# Designing a minibinder against UPF0102 protein KLP28_01070

The target is UPF0102 protein KLP28_01070, from Nocardioidaceae.

Target sequence: MDTPTDTPTDTPTGAPAGRRRSALVHSTSSAPLGRLPDRAAHLSLGEMGERFARRHLVAQGLVPLDRNWRCELGELDLVVLDGSVVVAVEVKTRRDVNHGHPVEAVGEEKLARLHRLAWRWQQDHGVRATGVRVDVVGVVWPRRGRPQLTHLRGVA

Starting binder: PAVSERVTVNPDGDVEILSFEADDDDDDLESSIEEALSAQESVARALRGFSHSVEVEITIYDL

Predicted structure:
């Protein structure tokens, strides 16, 4: 089971004030920030947003099934199970909202394509489901300050 | 989280608040509420004219 919890700079350690549950990051042997190897250890903003979204959805009781899945028709950022429904989750991440909230970037044509991809994913993987749907998660993650997450359920 | 809000955004642009929870211990609570309300407005704008109601969750995390 691969749990690459890479928490870059300014990441709160588990159990900050106002939280009841400690999140233990078990695969990270170094908690201090500020020392980075010369490899591609940094995550892009998009990758950080996707990991944050996945963690949030798991805390809400959704079960992750796949991520970064590709086929000839396109790709899905994240696939989760919500009860008996397979959910394709499109994740959009920005540092701020100066040029619009990240959820504003998702149009009907893309949502329809994502819905077709969710069906294709379900068929290819043989997961028993009563249906598929598409959710959108917008993440606003400033360089300093608290992240904001917005989850749109069933936009397609 | 500092704020956890759930709403339904209807096709006519109406927003129905289903729940709103805020952490009274957050030193920046007023700012967090403003962020949540601003995000709510952005979502309503993005979903204007949508063919069905959408349930939306907005979460402002603690530092």
């Amino acid at each position: 089971m691969d749990t690459p919890t890479d928490t870059p700079t300014d990441t709160p350690t588990g159990a900050p004030a106002g939280r009841r549950r400690s999140a233990l990051v078990h695969s990270t042997s170094s908690a201090p920030l500020g020392r980075l190897p010369d490899r591609a250890a940094h995550l892009s903003l998009g990758e950080m947003g996707e990991r944050f979204a996945r963690r949030h959805l798991v805390a809400q009781g959704l079960v992750p099934l796949d991520r970064n899945w590709r086929c000839e028709l396109g790709e899905l950022d994240l696939v989760v199970l919500d009860g008996s429904v397979v959910v394709a989750v499109e994740v959009k991440t920005r540092r701020d909202v100066n040029h619009g909230h990240p959820v504003e970037a998702v149009g009907e044509e893309k949502l329809a394509r994502l819905h077709r991809l969710a069906w294709r994913w379900q068929q290819d993987h043989g997961v028993r489901a009563t249906g598929v749907r598409v959710d959108v998660v917008g993440v606003v993650w400033p360089r300093r300050g608290r992240p904001q997450l917005t989850h749109l359920r069933g936009v397609a | 989280p500092a704020v956890s809000e759930r709403v339904t955004v209807n096709p006519d642009g109406d927003v129905e608040i289903l729940s709103f929870e805020a952490d009274d211990d957050d030193d920046d609570l007023e700012s967090s509420i403003e962020e949540a309300l601003s995000a709510q407005e952005s979502v309503a704008r993005a979903l204007r004219g949508f063919s069905h109601s959408v349930e939306v969750e907005i979460t402002i995390y603690d530092l």

However plausible they look, all structures and binding effects here are computed, not measured.

## The binder's helix, strand 3 and tail

Effect of E35D/A46D/E57Q on predicted target engagement: reduced relative to the starting design, which remains the incumbent. Binder A46 sits on the helix against target E104, so aspartate there brings like charges together. On strand 3, Q57 keeps the backbone pairing with target H151 but loses the glutamate's hydrogen bond to target H56. Either change could be costly, while position 35 makes only marginal contact before and after.

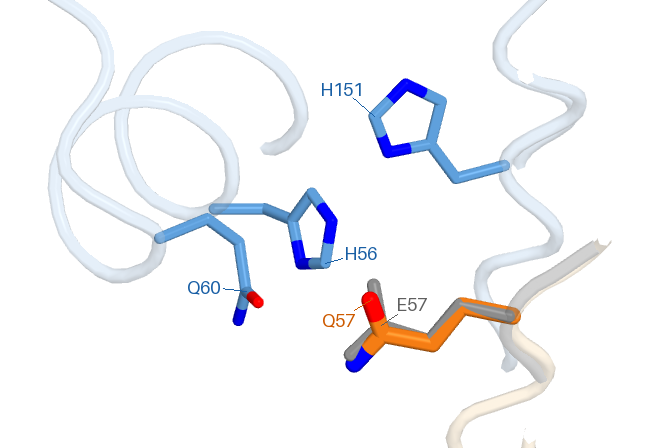
E57Q near target H56, Q60 and H151, with the old side chain in gray, the new one in orange and target residues in blue. Dashes in these pictures mark polar contacts in a single prediction; the discussion ignores those that don't recur across predictions.

After A2Q/L63W, the binder is predicted to lose affinity relative to the incumbent. The binder's terminal L63 rests against the target loop at G145 and R146, whereas tryptophan only grazes it, perhaps being too bulky to settle there. Q2, on strand 1, adds just a glancing contact with target R146.

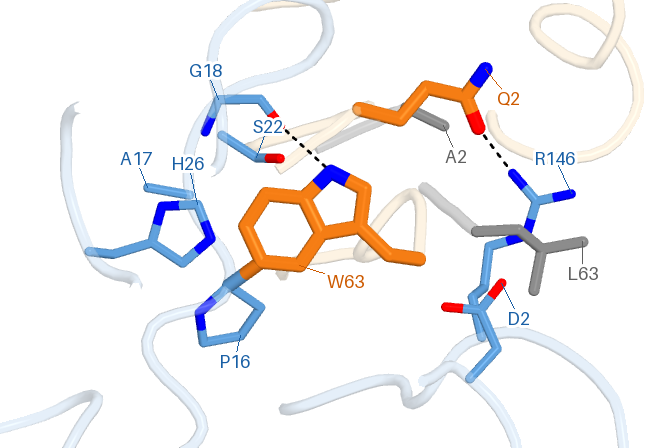
L63W and A2Q, with target residues including S22, H26 and R146.

L47R/E55N/L63A on the target: a large predicted impairment. No reliable bound arrangement emerges, so only the old contacts offer clues. Binder L47 lies at the edge of target L152, a greasy spot for a charged arginine. Binder E55 pairs its backbone with target R153, and asparagine is generally a poorer strand former. Alanine also leaves the tail little to pack with.

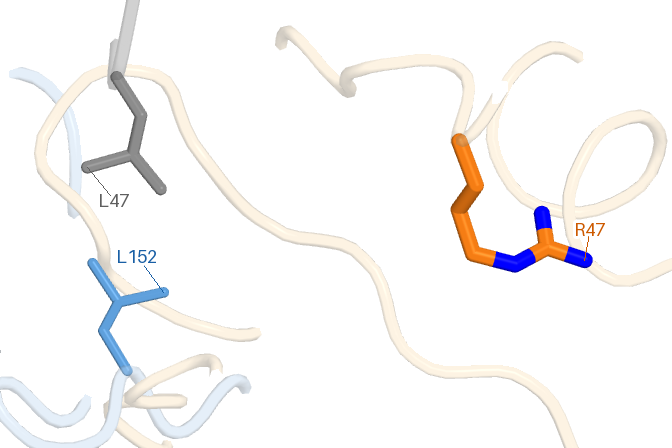
L47R beside target L152, with the variant laid onto the earlier design's pose.

## Around target L152 and the R146 loop

Effect of R45Y/L47I/V56Y on modelled engagement: weaker than the incumbent. Binder I47 now leans on target L152, and Y56 touches it as valine did, while Y45 gives up a faint contact with target E104. Elsewhere, the binder loses D28's salt bridge to target R146, V54's contact with target V155 and L63's with target G145. Binder R6 also approaches the like-charged target R153. The larger side chains may be disturbing the fit.

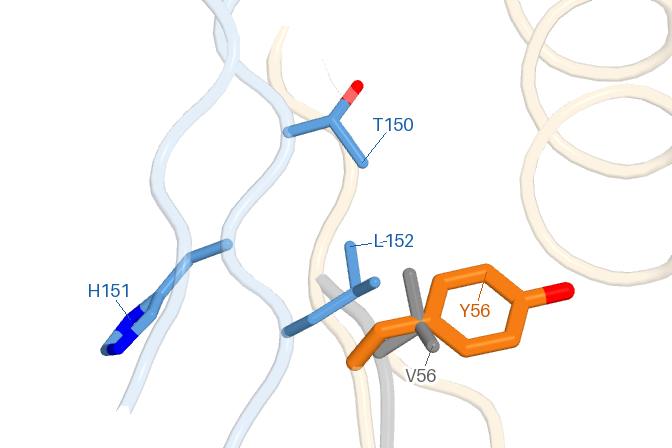
V56Y alongside target T150, H151 and L152.

With L47M/I60Y, expect a steep loss in affinity against the incumbent. Binder M47 reaches both target L152 and V155, but Y60 keeps only Q148 of isoleucine's partners, target R146 and Q148. Binder Y61 and L63 also lose their packing against the target's G145–P147 loop. A loosened tail seems to outweigh the added hydrophobic contact.

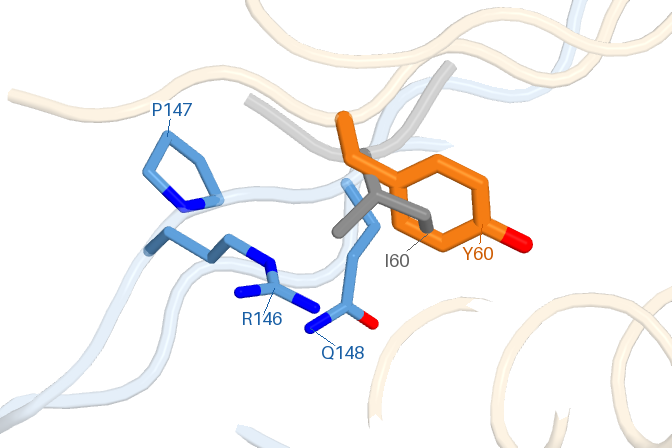
I60Y next to target R146, P147 and Q148.

S42Q/L47F/L63Y on the target: a predicted setback. Binder Q42 meets target H101 as serine did, and F47 covers target L152 and V155. Binder F50 and H52 pick up target E108 and V155, respectively. Y63, however, keeps target R146 and lets go of G145. That could matter, but the contacts, mostly gains, do not explain the result well.

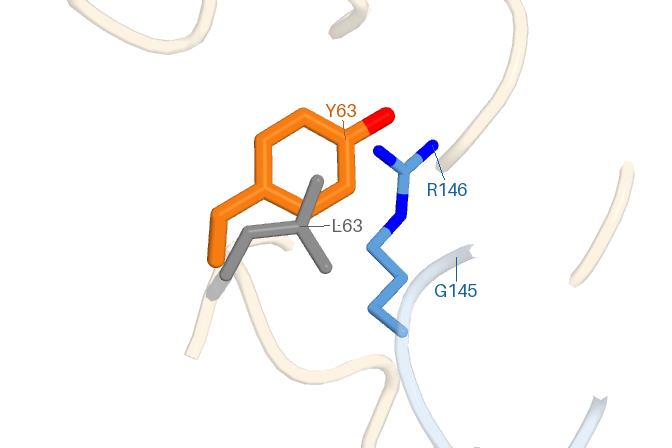
L63Y with target G145 and R146.

## The paired strands and their flanking loops

Effect of A22V/I58T/D62P on computed engagement: improved, and this variant becomes the incumbent. Binder V22, on strand 2, stays clear of the target. T58 skims target Q148 as well as L149 and T150, and P62 brushes target P147 as well as R146. Neighboring binder T59 gains packing against target H56. With so little new contact, the benefit may be conformational, since valine and threonine suit strands and proline stiffens a tail.

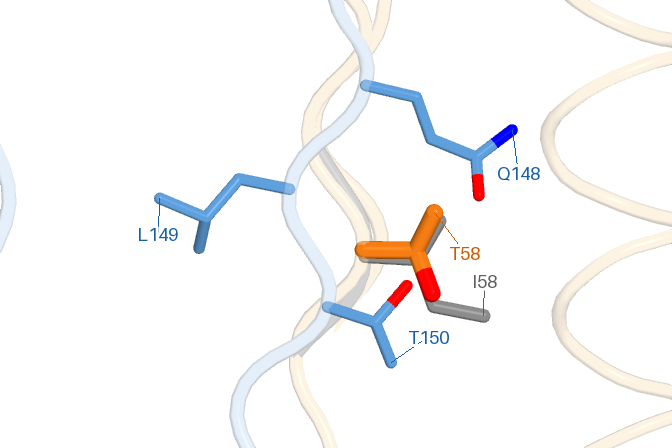
I58T beside target Q148, L149 and T150.

After E35Q/H52R/T59V, the binder should show parity in predicted affinity with the incumbent, which stays. Q35 gives up the salt bridge that binder E35 makes to target R146 in the incumbent. R52 keeps the hydrogen bond to the backbone of target G154 but leaves V155, and V59 keeps its pairing with target L149 but leaves H56. A new salt bridge from binder R45 to target E104 may offset these and other losses.

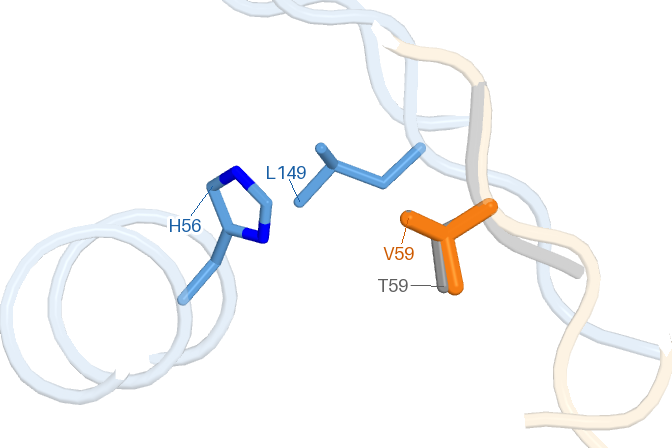
T59V near target H56 and L149.

E35Q/L63P on the target: a predicted improvement, so both swaps carry forward. Binder P63 holds the same target G145 and R146 as leucine, while the salt bridges from binder positions 35 and 28 to target R146 disappear. Those bridges therefore look dispensable. A second consecutive proline may hold the tail in shape, although L63P is never tested alone.

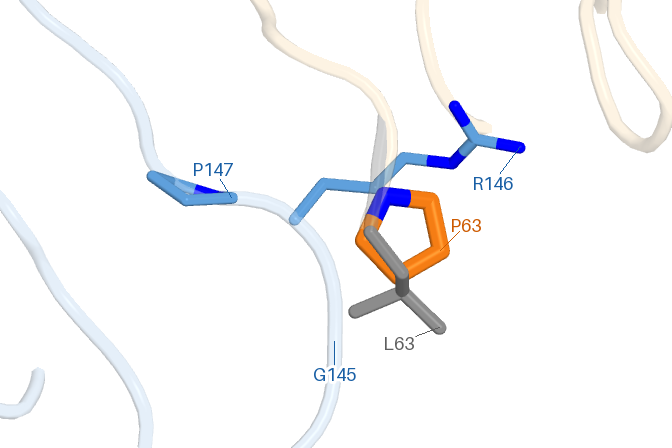
L63P against target G145, R146 and P147.

Effect of A2L/F50Y/V54T/E55K on predicted engagement: sharply reduced relative to the incumbent. Binder F50 lies against target L111 and V155, but tyrosine finds no lasting partner. T54 keeps target L152 and trades V155 for a hydrogen bond to the backbone of target G154. K55 retains the contacts with target R153, and L2 leaves the interface. The binder shifts, losing S42's contact with target H101 and the hydrogen bonds from S32 and H52. Hydroxyl groups plausibly suit this hydrophobic patch poorly.

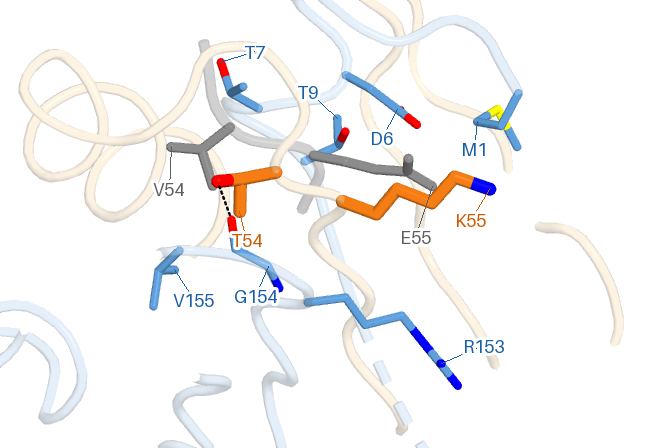
V54T and E55K, with target residues including R153, G154 and V155.

## The face toward target H56 and F52

Following E57R/P63W, the binder is expected to lose affinity relative to the incumbent. R57 keeps its backbone pairing but hydrogen-bonds to target Q60 instead of H56. Binder T59 and Y61 lose their hold on that histidine too. W63 abandons target G145 and R146 for G34, F52 and P147. The new contacts apparently fail to repay the old ones.

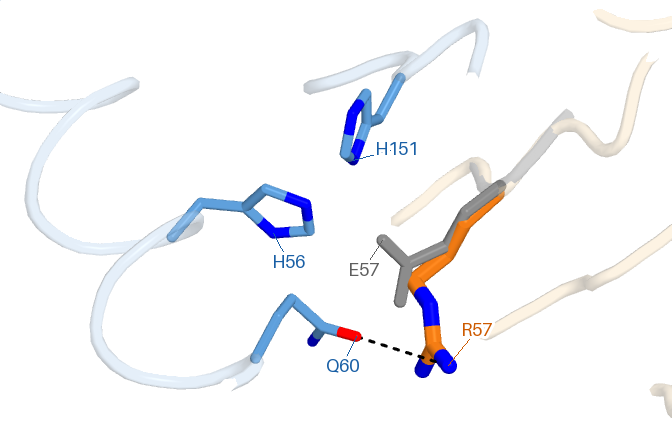
E57R among target H56, Q60 and H151.

S32A/E57T/T59V/Y61M on the target: a predicted gain, making this the new incumbent. Binder A32 rests against target R146 in place of a hydrogen bond, and T57 makes the same trade at target H56. V59 stays paired with target L149. M61 loses tyrosine's hydrogen bond to target H56 but still nestles against target F52 and P147. Binder M61 and D28 both gain backbone hydrogen bonds with target R146, and binder A46 reaches target V103. Close packing and backbone bonds seem to serve better than the polar side chains did, though no single swap can take the credit.

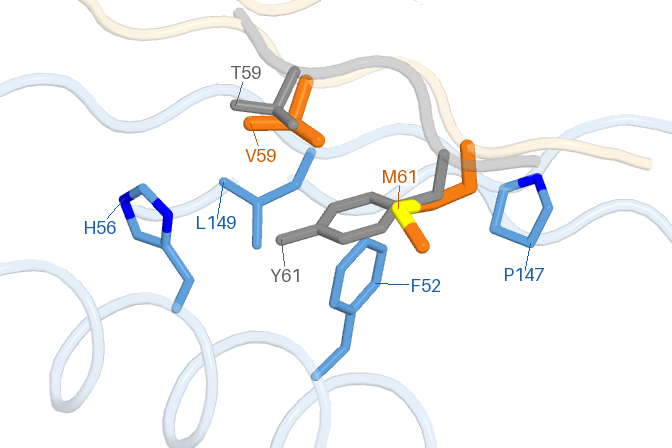
Y61M and T59V with target F52, H56, P147 and L149.

Effect of D28T/R45E/V59A on modelled engagement: lower than the incumbent. T28 adds a hydrogen bond to target R146, but E45 removes the binder's salt bridge to target E104, and binder A46 slips off target V103. A59 still pairs with target L149, though alanine favors strands less than valine does. The charge reversal is a reasonable suspect.

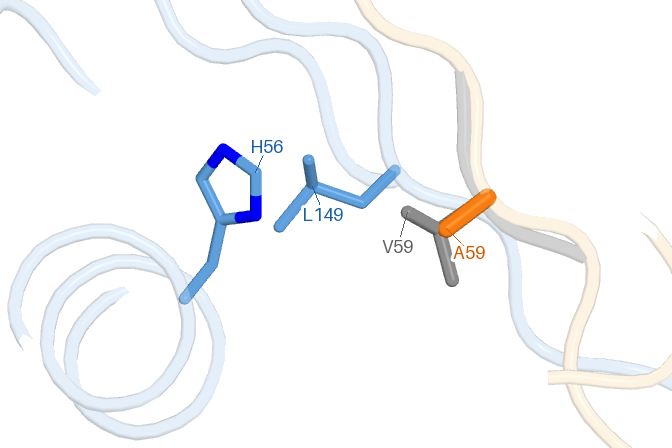
V59A near target H56 and L149.

After D28H/V56Q/M61F, predicted affinity falls below the incumbent's. Binder H28 loses the backbone hydrogen bond with target R146. Q56 adds target T150 to its contact with L152, but puts a polar amide beside that leucine. F61 keeps all of methionine's contacts. The binder moves and its T57 leaves target H56, so the cost may lie in the overall seating.

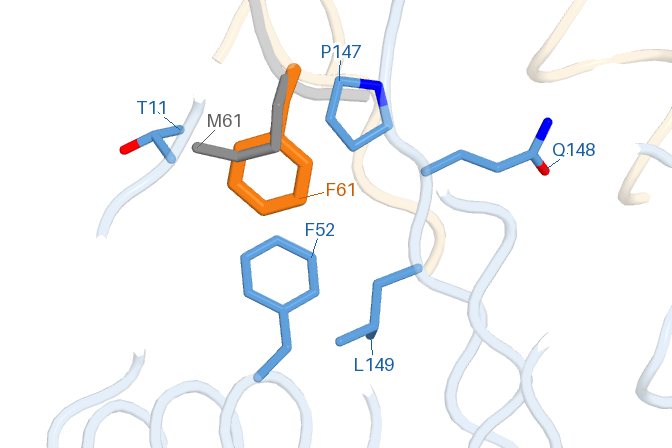
M61F with target residues including F52, P147, Q148 and L149.

## The helix face and the binder's termini

Q35H/V43E/E55N on the target: a severe predicted impairment. The model cannot place this binder with any certainty. Binder V43 normally sits against target L152, where glutamate would probably bury a charge. N55 again puts a weak strand former opposite target R153, while the replaced Q35 only skirts target R146 and Q148.

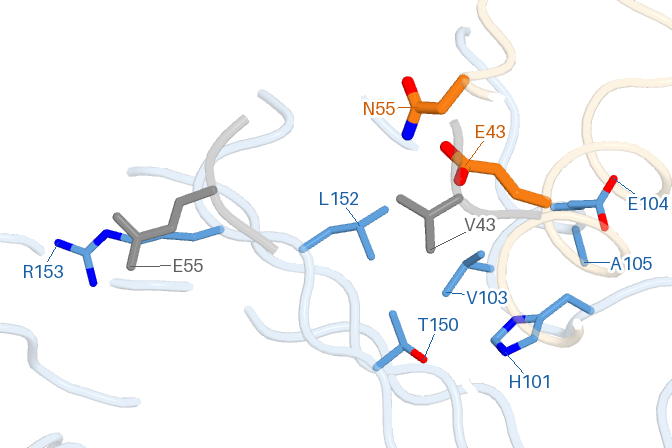
E55N and V43E laid onto the earlier design's pose, near target residues including V103, E104, L152 and R153.

Effect of A2F/T57R/P63A on computed engagement: far below the incumbent. Binder F2 gains contact with target R146, and R57 hydrogen-bonds to target Q60 while still touching H56. But A63 hardly reaches target G145 and R146, and binder D28, A32 and M61 all lose interactions with that arginine. A weakened grip on the loop is the likeliest explanation.

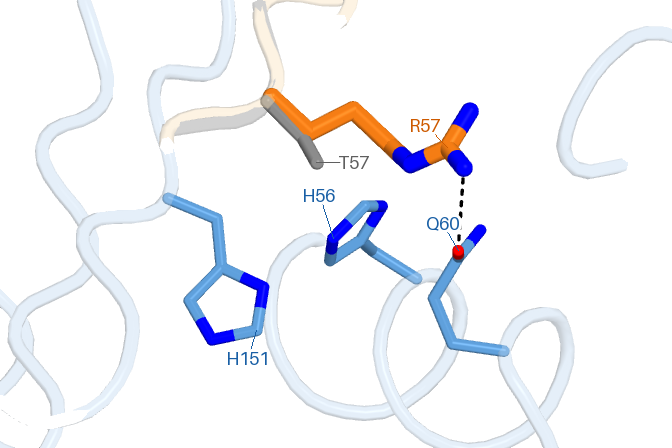
T57R near target H56, Q60 and H151, with the old binder laid onto the new pose.

With V43L/P62W/P63S, the binder is predicted to lose much affinity relative to the incumbent. L43 contacts target T150 instead of L152. W62 remains peripheral, and S63 loses proline's snug fit at target G145 and R146. Binder Q35 gains a hydrogen bond to target Q148, apparently too little to offset a changed helix contact and a more flexible tail.

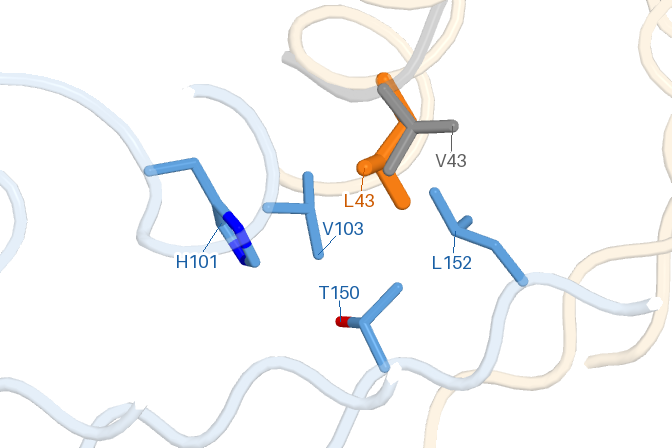
V43L among target H101, V103, T150 and L152, with the old binder laid onto the new pose.

F20R/S38R/S42A/H52R on the target: a predicted wash, so the incumbent stays. Binder positions 20 and 38 remain outside the interface. A42 touches target E104 as well as H101, and R52 hydrogen-bonds to the backbone of target V155 as well as G154. These extras bring no clear benefit.

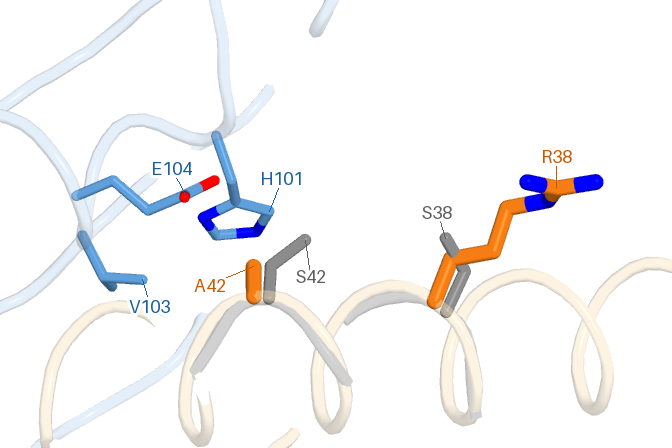
S42A and S38R, with target H101, V103 and E104.

## What the target wants

The best design overall carries A22V/S32A/E35Q/E57T/I58T/T59V/Y61M/D62P/L63P. It is predicted to bind far better than the start, with a confidently modelled interface.

Final binder: PAVSERVTVNPDGDVEILSFEVDDDDDDLESAIEQALSAQESVARALRGFSHSVEVTTVIMPP

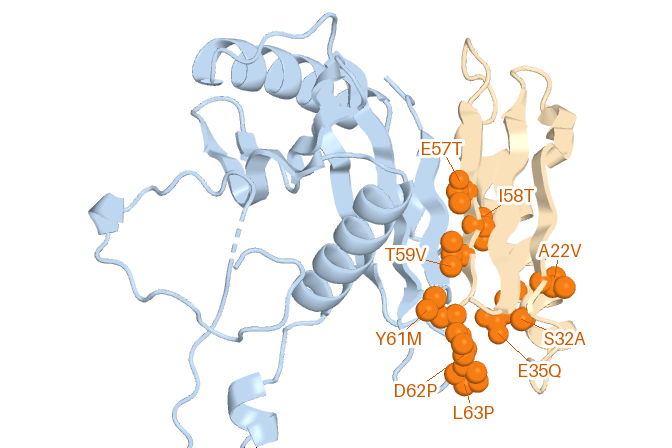
The final complex, with the target pale blue, the binder pale orange and side chains that differ from the start as orange spheres.

The predictions favor a binder strand whose positions 55, 57, 59 and 61 pair with the backbone of target R153, H151, L149 and P147. Strand-friendly T57 and V59 suit that stretch, with T57 against target H56 and hydrophobic M61 against target F52 and P147.

They also favor a close hold on the target's R146 loop through binder D26, D28, A32, I60 and a tail ending in two prolines. Packing and backbone hydrogen bonds seem more valuable here than extra salt bridges.

Around target L152 and V155, the favored set is nonpolar: binder V43, L47, F50, V54 and V56. Near target E104, it is a small A46 and a positive R45. Binder positions 42 and 52 appear more tolerant.

The models disfavor variants with acids facing target E104, polar groups in the hydrophobic patch, asparagine at binder 55, arginine at 57, or aromatics at 60, 62 or 63. Every swap is tested alongside others, so these preferences are inferences from combinations.